Antibody variants against an arthropod syntaxin N-terminal domain

A binder at this site had to cover a helical surface crowded with acidic side chains, mixed with basic ones and a few aromatic rings. Burying a charge is costly unless a partner replaces the water around it. The target was a Syntaxin 6/10/61 N-terminal domain-containing protein from Pancrustacea, and the binder was an antibody Fv.

Target sequence: MTLENPFFVVKDEVCKALNKNRGLYGRWTELQNVVTSPTINGGGGIPISREELDWTTTELRKALRSIEWDLDDLEDTIYIL

Starting design: VH: QVQLQESGPGLVKPSETLSLTCTVSGFTSSKSLWHWVRQAPGKGLEWLGVIENDGSTDYNTPFTSRLTISVDTSKNQFSLKLSSVTAADTAVYYCARGLASPSAHWGQGTLVTVSS VL: EIVLTQSPDFQSVTPKEKVTITCRASQSVDLLMHWYQQKPDQSPKLLIKHDDTLLSGIPSRFSGSGSGTDFTLTINSLEAEDAATYYCQQIENNRLTFGQGTKLEIK

All structures and binding changes described here were predicted by computation, not observed. Binder residues are marked HC (heavy chain) or LC (light chain), and unmarked residues belong to the target. Numbering is sequential along each chain and follows no antibody scheme.

The first trial combined HC T28V in CDR-H1 with HC S103R in CDR-H3. HC Thr28 had only grazed Asp76, and HC Ser103 had no lasting contact with the target. The pair was predicted to bind far more tightly and became the running best. HC Val28 rested against Leu81 and shared a backbone hydrogen bond with Tyr79, while HC Arg103 formed a salt bridge with Asp73. Nonpolar packing and charge pairing could both have helped, but this trial did not separate them.

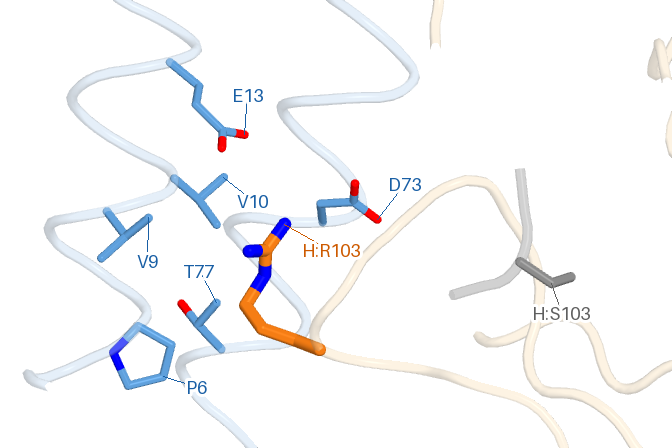
HC S103R near target Glu13, Asp73 and Thr77, with the old side chain in gray overlaid on the new pose, the new one in orange and target residues in blue. Throughout, dashed lines are the polar contacts of just the one model drawn; the discussion ignores those that don't recur across predictions.

LC L31Q changed a CDR-L1 leucine whose backbone had hydrogen-bonded to Lys62. Predicted binding was greatly reduced, and the leucine stayed. LC Gln31 lay against Arg65 without that hydrogen bond, suggesting that the side chain influenced how the loop's backbone met the helix.

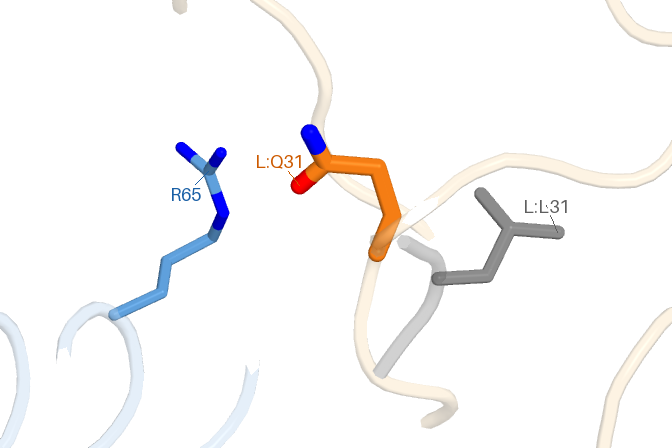
LC L31Q beside target Arg65.

The next trial paired HC S101G with HC R103I in CDR-H3, where the serine had brushed Asp73 and the arginine had formed a salt bridge with it. The calculation strongly disfavored the combination. HC Gly101 only skimmed Trp69, HC Ile103 found no steady partner, and LC His50 lost its hydrogen bond to Asp70. Removing a positive charge from an acidic patch was a plausible cost, though neither change could be judged alone.

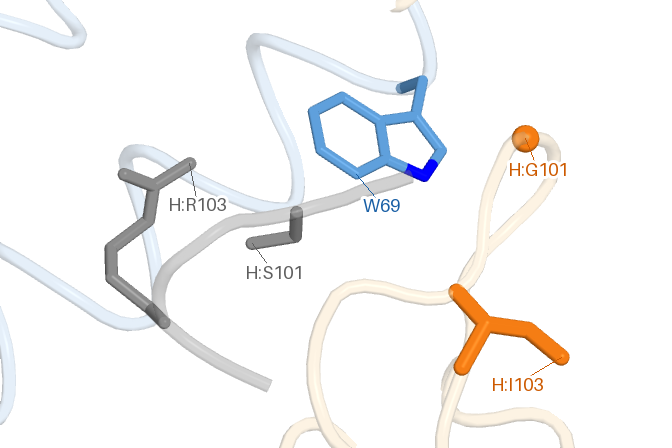
HC S101G and HC R103I with target Trp69, the earlier binder overlaid on the new pose.

HC A100L in CDR-H3 was tried together with LC D51E in CDR-L2. HC Ala100 had met Trp69 through packing and a backbone hydrogen bond, and LC Asp51 had formed a salt bridge with Lys62. The variant was predicted to bind much more weakly and was dropped. It could not be placed reliably on the target, so no contacts showed which change was responsible.

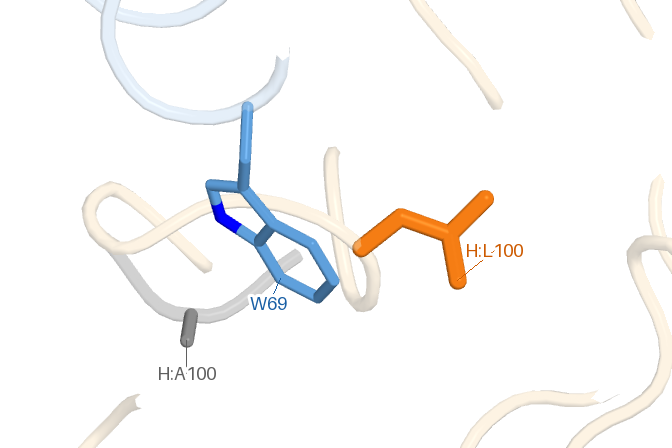
HC A100L near target Trp69, the variant overlaid on the earlier pose.

HC S101D replaced the serine that lightly touched Asp73. This change was predicted to destabilize the complex and was not kept. HC Asp101 put its carboxylate close to those of Asp73 and Asp76, making charge repulsion the likely reason.

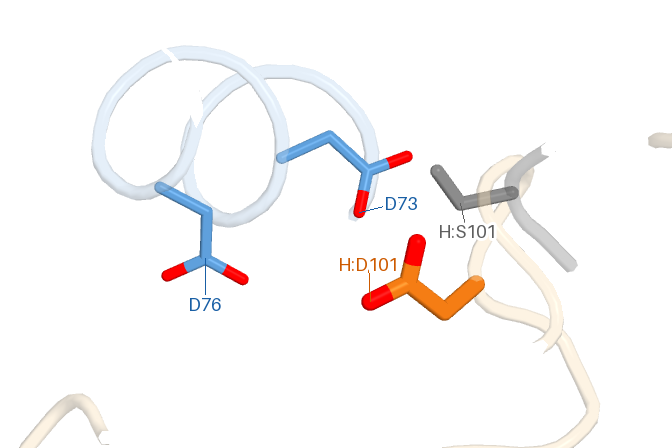
HC S101D with target Asp73 and Asp76.

In CDR-H1, HC G26D altered a glycine that had shared a backbone hydrogen bond with Leu81. Predicted binding was reduced, leaving the running best in place. HC Asp26 lacked that bond and made only glancing contact with Tyr79. HC Phe27 also lost its packing against Tyr79, although HC Arg103 gained contact with Thr77. Glycine may have allowed a loop shape that suited this end of the helix.

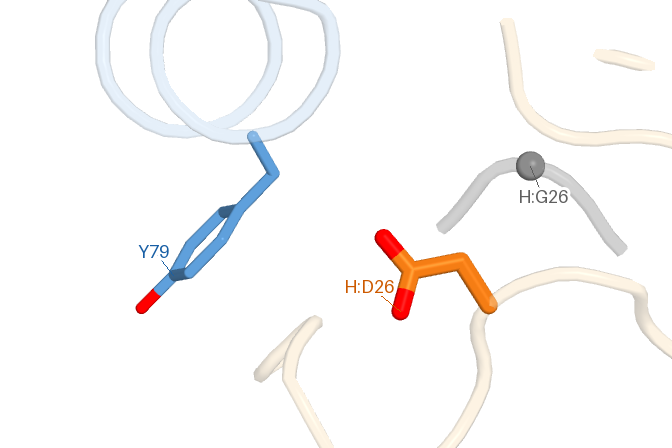
HC G26D beside target Tyr79, the earlier binder overlaid on the new pose.

Another trial joined HC V28M to LC D30W. HC Val28 had contacted Leu81 and the backbone of Tyr79, while LC Asp30 in CDR-L1 had made a salt bridge with Arg61 and a backbone hydrogen bond to Arg65. The pair was heavily disfavored by the calculation. No dependable bound arrangement emerged, so the lost charge and the added bulk at either position remained only possible causes.

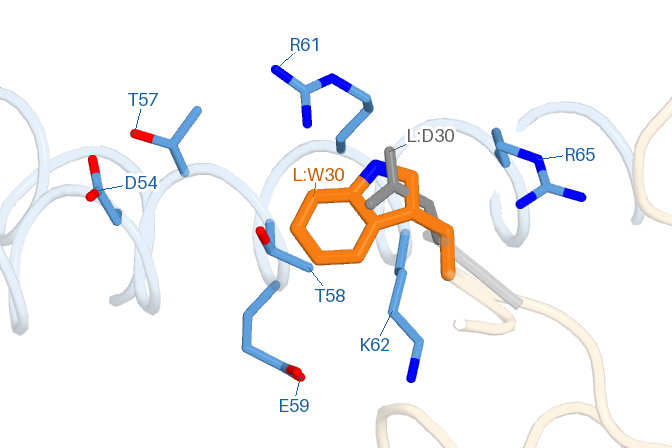
LC D30W near target Thr58, Arg61, Lys62 and Arg65, the variant overlaid on the earlier pose.

LC I91H changed a CDR-L3 isoleucine that had leaned against Trp69. The variant was predicted to bind far more weakly and was set aside. Its placement was too uncertain to read contacts from, but a polar imidazole may have been a poor substitute for an aliphatic group beside the indole.

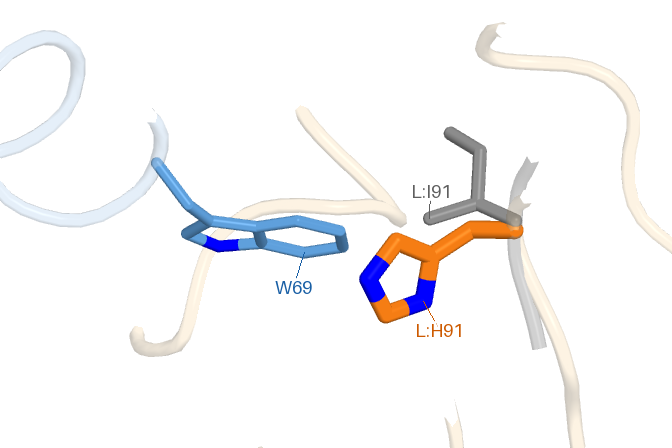
LC I91H with target Trp69, the variant overlaid on the earlier pose.

LC L32D put an acid in place of the CDR-L1 leucine that lay across Lys62, Arg65 and Ser66. Predicted binding was sharply reduced, and again no reliable complex was obtained. Despite the two basic neighbors, this position probably called for nonpolar contact with the hydrocarbon stems of their side chains.

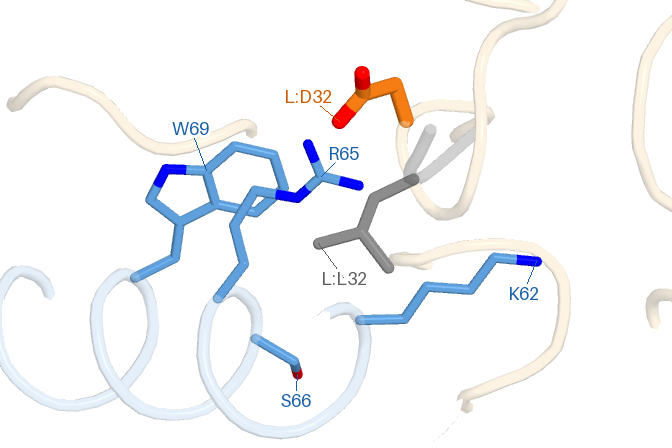
LC L32D with target Lys62, Arg65, Ser66 and Trp69.

LC L32V shortened the same leucine, which still spanned Lys62, Arg65 and Ser66 in the running best. The calculation disfavored it, though less severely than aspartate. LC Val32 reached only Lys62. Together the two trials suggested that reach mattered as well as hydrophobicity, and the leucine was retained.

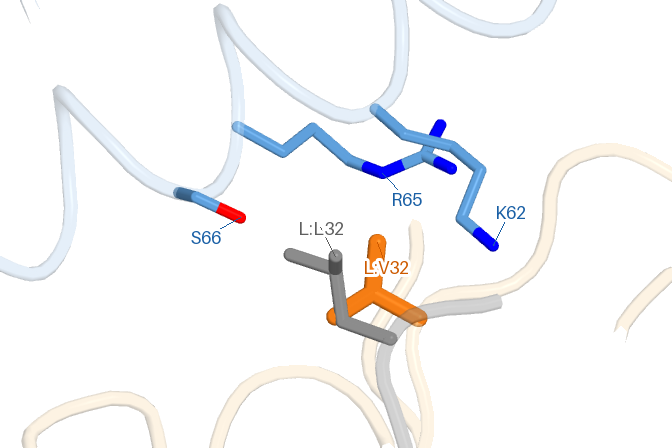
LC L32V with target Lys62, Arg65 and Ser66.

HC S101G was then tried alone, removing the side chain that had grazed Asp73. Predicted binding improved, and this variant became the running best. HC Gly101 hardly touched Trp69, but HC Leu99 gained packing against Asp76, while LC Asp51 came near the like-charged Glu59. The benefit was probably indirect, with glycine letting CDR-H3 settle differently. This also pointed to HC R103I as the liability in the earlier pairing.

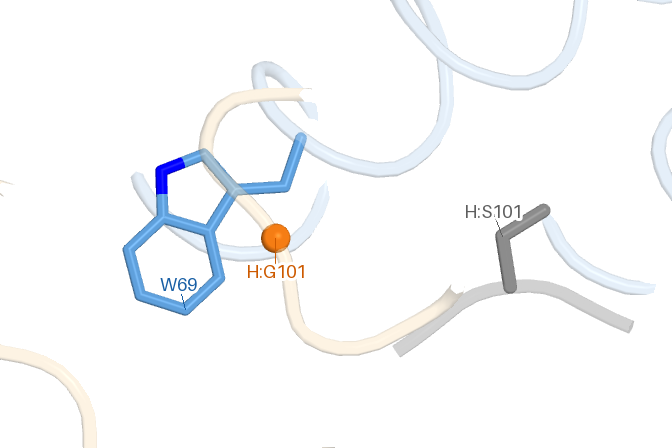
HC S101G near target Trp69, the earlier binder overlaid on the new pose.

LC D30F replaced the aspartate that paired with Arg61 and bonded through its backbone to Arg65. It was predicted to destabilize the complex greatly and was discarded. LC Phe30 kept the backbone bond and packed against Thr58, Arg61 and Lys62, but the broader contact apparently could not make up for the salt bridge.

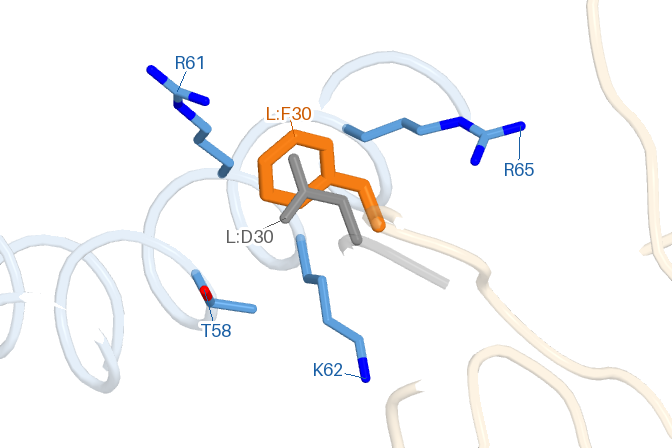
LC D30F with target Thr58, Arg61, Lys62 and Arg65.

HC R103I was next combined with LC V29G in CDR-L1. By then HC Arg103 bridged both Glu13 and Asp73, whereas LC Val29 had no persistent target contact. The variant was predicted to bind much more weakly than the running best. HC Ile103 again had no partner, and LC Gly29 just reached Thr58. Several surrounding contacts were exchanged, with the LC His50 bond to Asp70 among the losses. The missing salt bridges were a likely cause, although a more flexible CDR-L1 could have contributed.

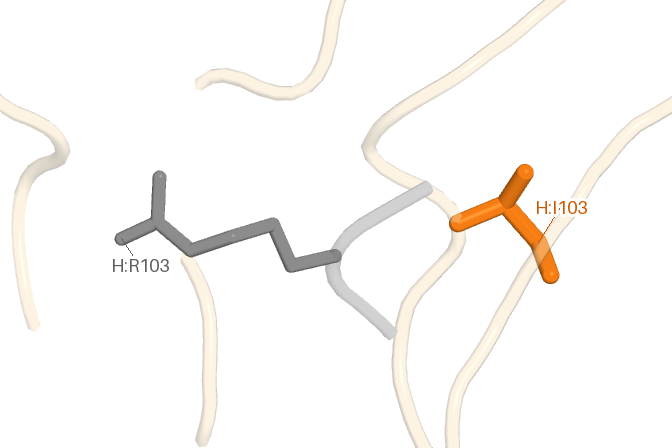
HC R103I, the earlier binder overlaid on the new pose, with no target residue near enough to draw.

HC G101A added a methyl group to the glycine that skimmed Trp69. Predicted binding was reduced, so the glycine remained. HC Ala101 made no steady contact, and LC Ile91 gained packing against Trp69, which did not explain the result. Since glycine outranked both serine and alanine, backbone freedom or limited room may have governed this position.

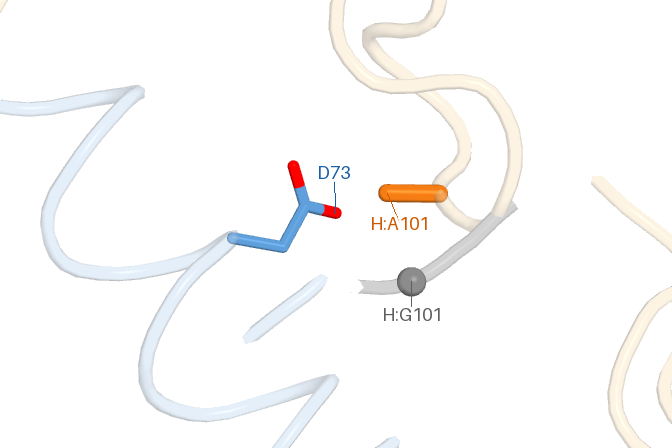
HC G101A near target Asp73, the earlier binder overlaid on the new pose.

HC P102Q exchanged the CDR-H3 proline that rested on Trp69. The calculation strongly disfavored the change. HC Gln102 hydrogen-bonded to the backbone of Trp69 and packed against Trp69 and Asp72, yet HC Leu99 lost its contact with Asp76 and LC Leu31 its bond to Lys62. Proline's rigidity may have organized the loop in a way that outweighed these local gains.

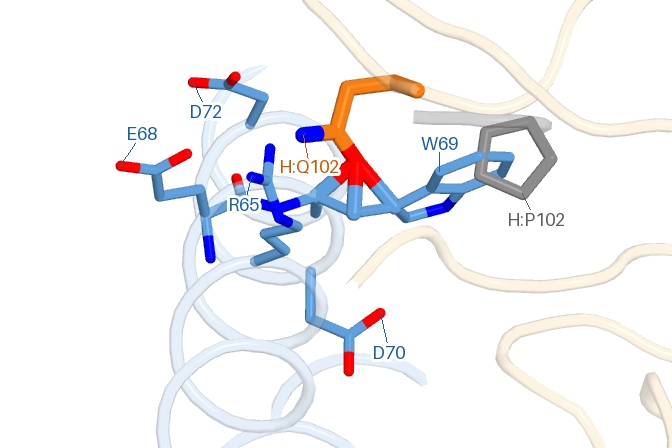
HC P102Q with target Arg65, Glu68, Trp69, Asp70 and Asp72.

HC A100R lengthened the alanine that sat against Trp69. It was predicted to stabilize the complex and became the running best. HC Arg100 kept the contact with Trp69 and added a salt bridge to Asp72, while LC Ile91 gained packing on the indole and HC Pro102 lost it. Arginine probably suited the position because its stem could cover the ring while its charged tip reached an acid. Size alone was therefore unlikely to explain the earlier result with leucine, which had been accompanied by LC D51E.

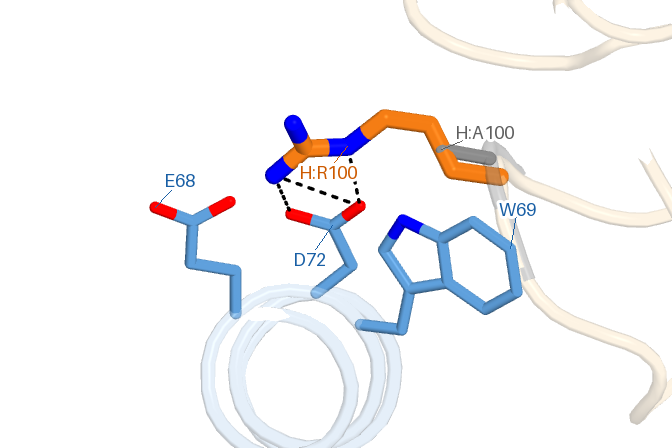
HC A100R with target Glu68, Trp69 and Asp72.

That variant was the best overall. It carried HC T28V, HC A100R, HC S101G and HC S103R with an unchanged light chain, had a confidently modelled interface, and was predicted to bind far more tightly than the start.

Final design: VH: QVQLQESGPGLVKPSETLSLTCTVSGFVSSKSLWHWVRQAPGKGLEWLGVIENDGSTDYNTPFTSRLTISVDTSKNQFSLKLSSVTAADTAVYYCARGLRGPRAHWGQGTLVTVSS VL: EIVLTQSPDFQSVTPKEKVTITCRASQSVDLLMHWYQQKPDQSPKLLIKHDDTLLSGIPSRFSGSGSGTDFTLTINSLEAEDAATYYCQQIENNRLTFGQGTKLEIK

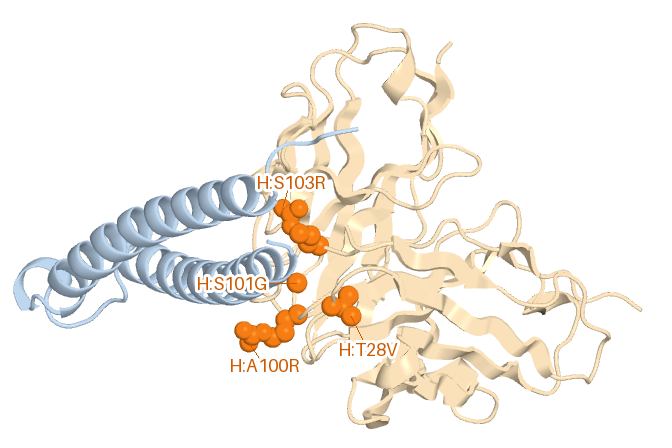
The final complex, with the target in pale blue, the binder in pale orange and side chains that differ from the start as orange spheres.

Overall, the predictions favored positive charge facing the target's acids: HC Arg100 at Asp72, HC Arg103 at Glu13 and Asp73, HC Arg97 at Asp76, HC Lys31 at Glu75, and LC Lys49 at Glu13 and Asp70. The last three were never varied, so only modelled contacts supported them. Trp69 was the packing center, surrounded by HC Arg100, LC His50 and the aliphatic LC Leu32 and LC Ile91, while the ring of HC Phe27 covered Tyr79. Near the basic patch, LC Asp51 paired with Lys62, and LC Asp30 was preferred to phenylalanine, although its bridge to Arg61 was absent from the final model.

The calculation also favored keeping residues that probably shaped the loops, namely HC Gly26, HC Gly101, HC Pro102 and LC Leu31. It disfavored an acid beside Asp73 and Asp76, polar replacements for LC Leu32 or LC Ile91, shortening LC Leu32, and extra local contact gained at the expense of a salt bridge or the CDR-H3 proline.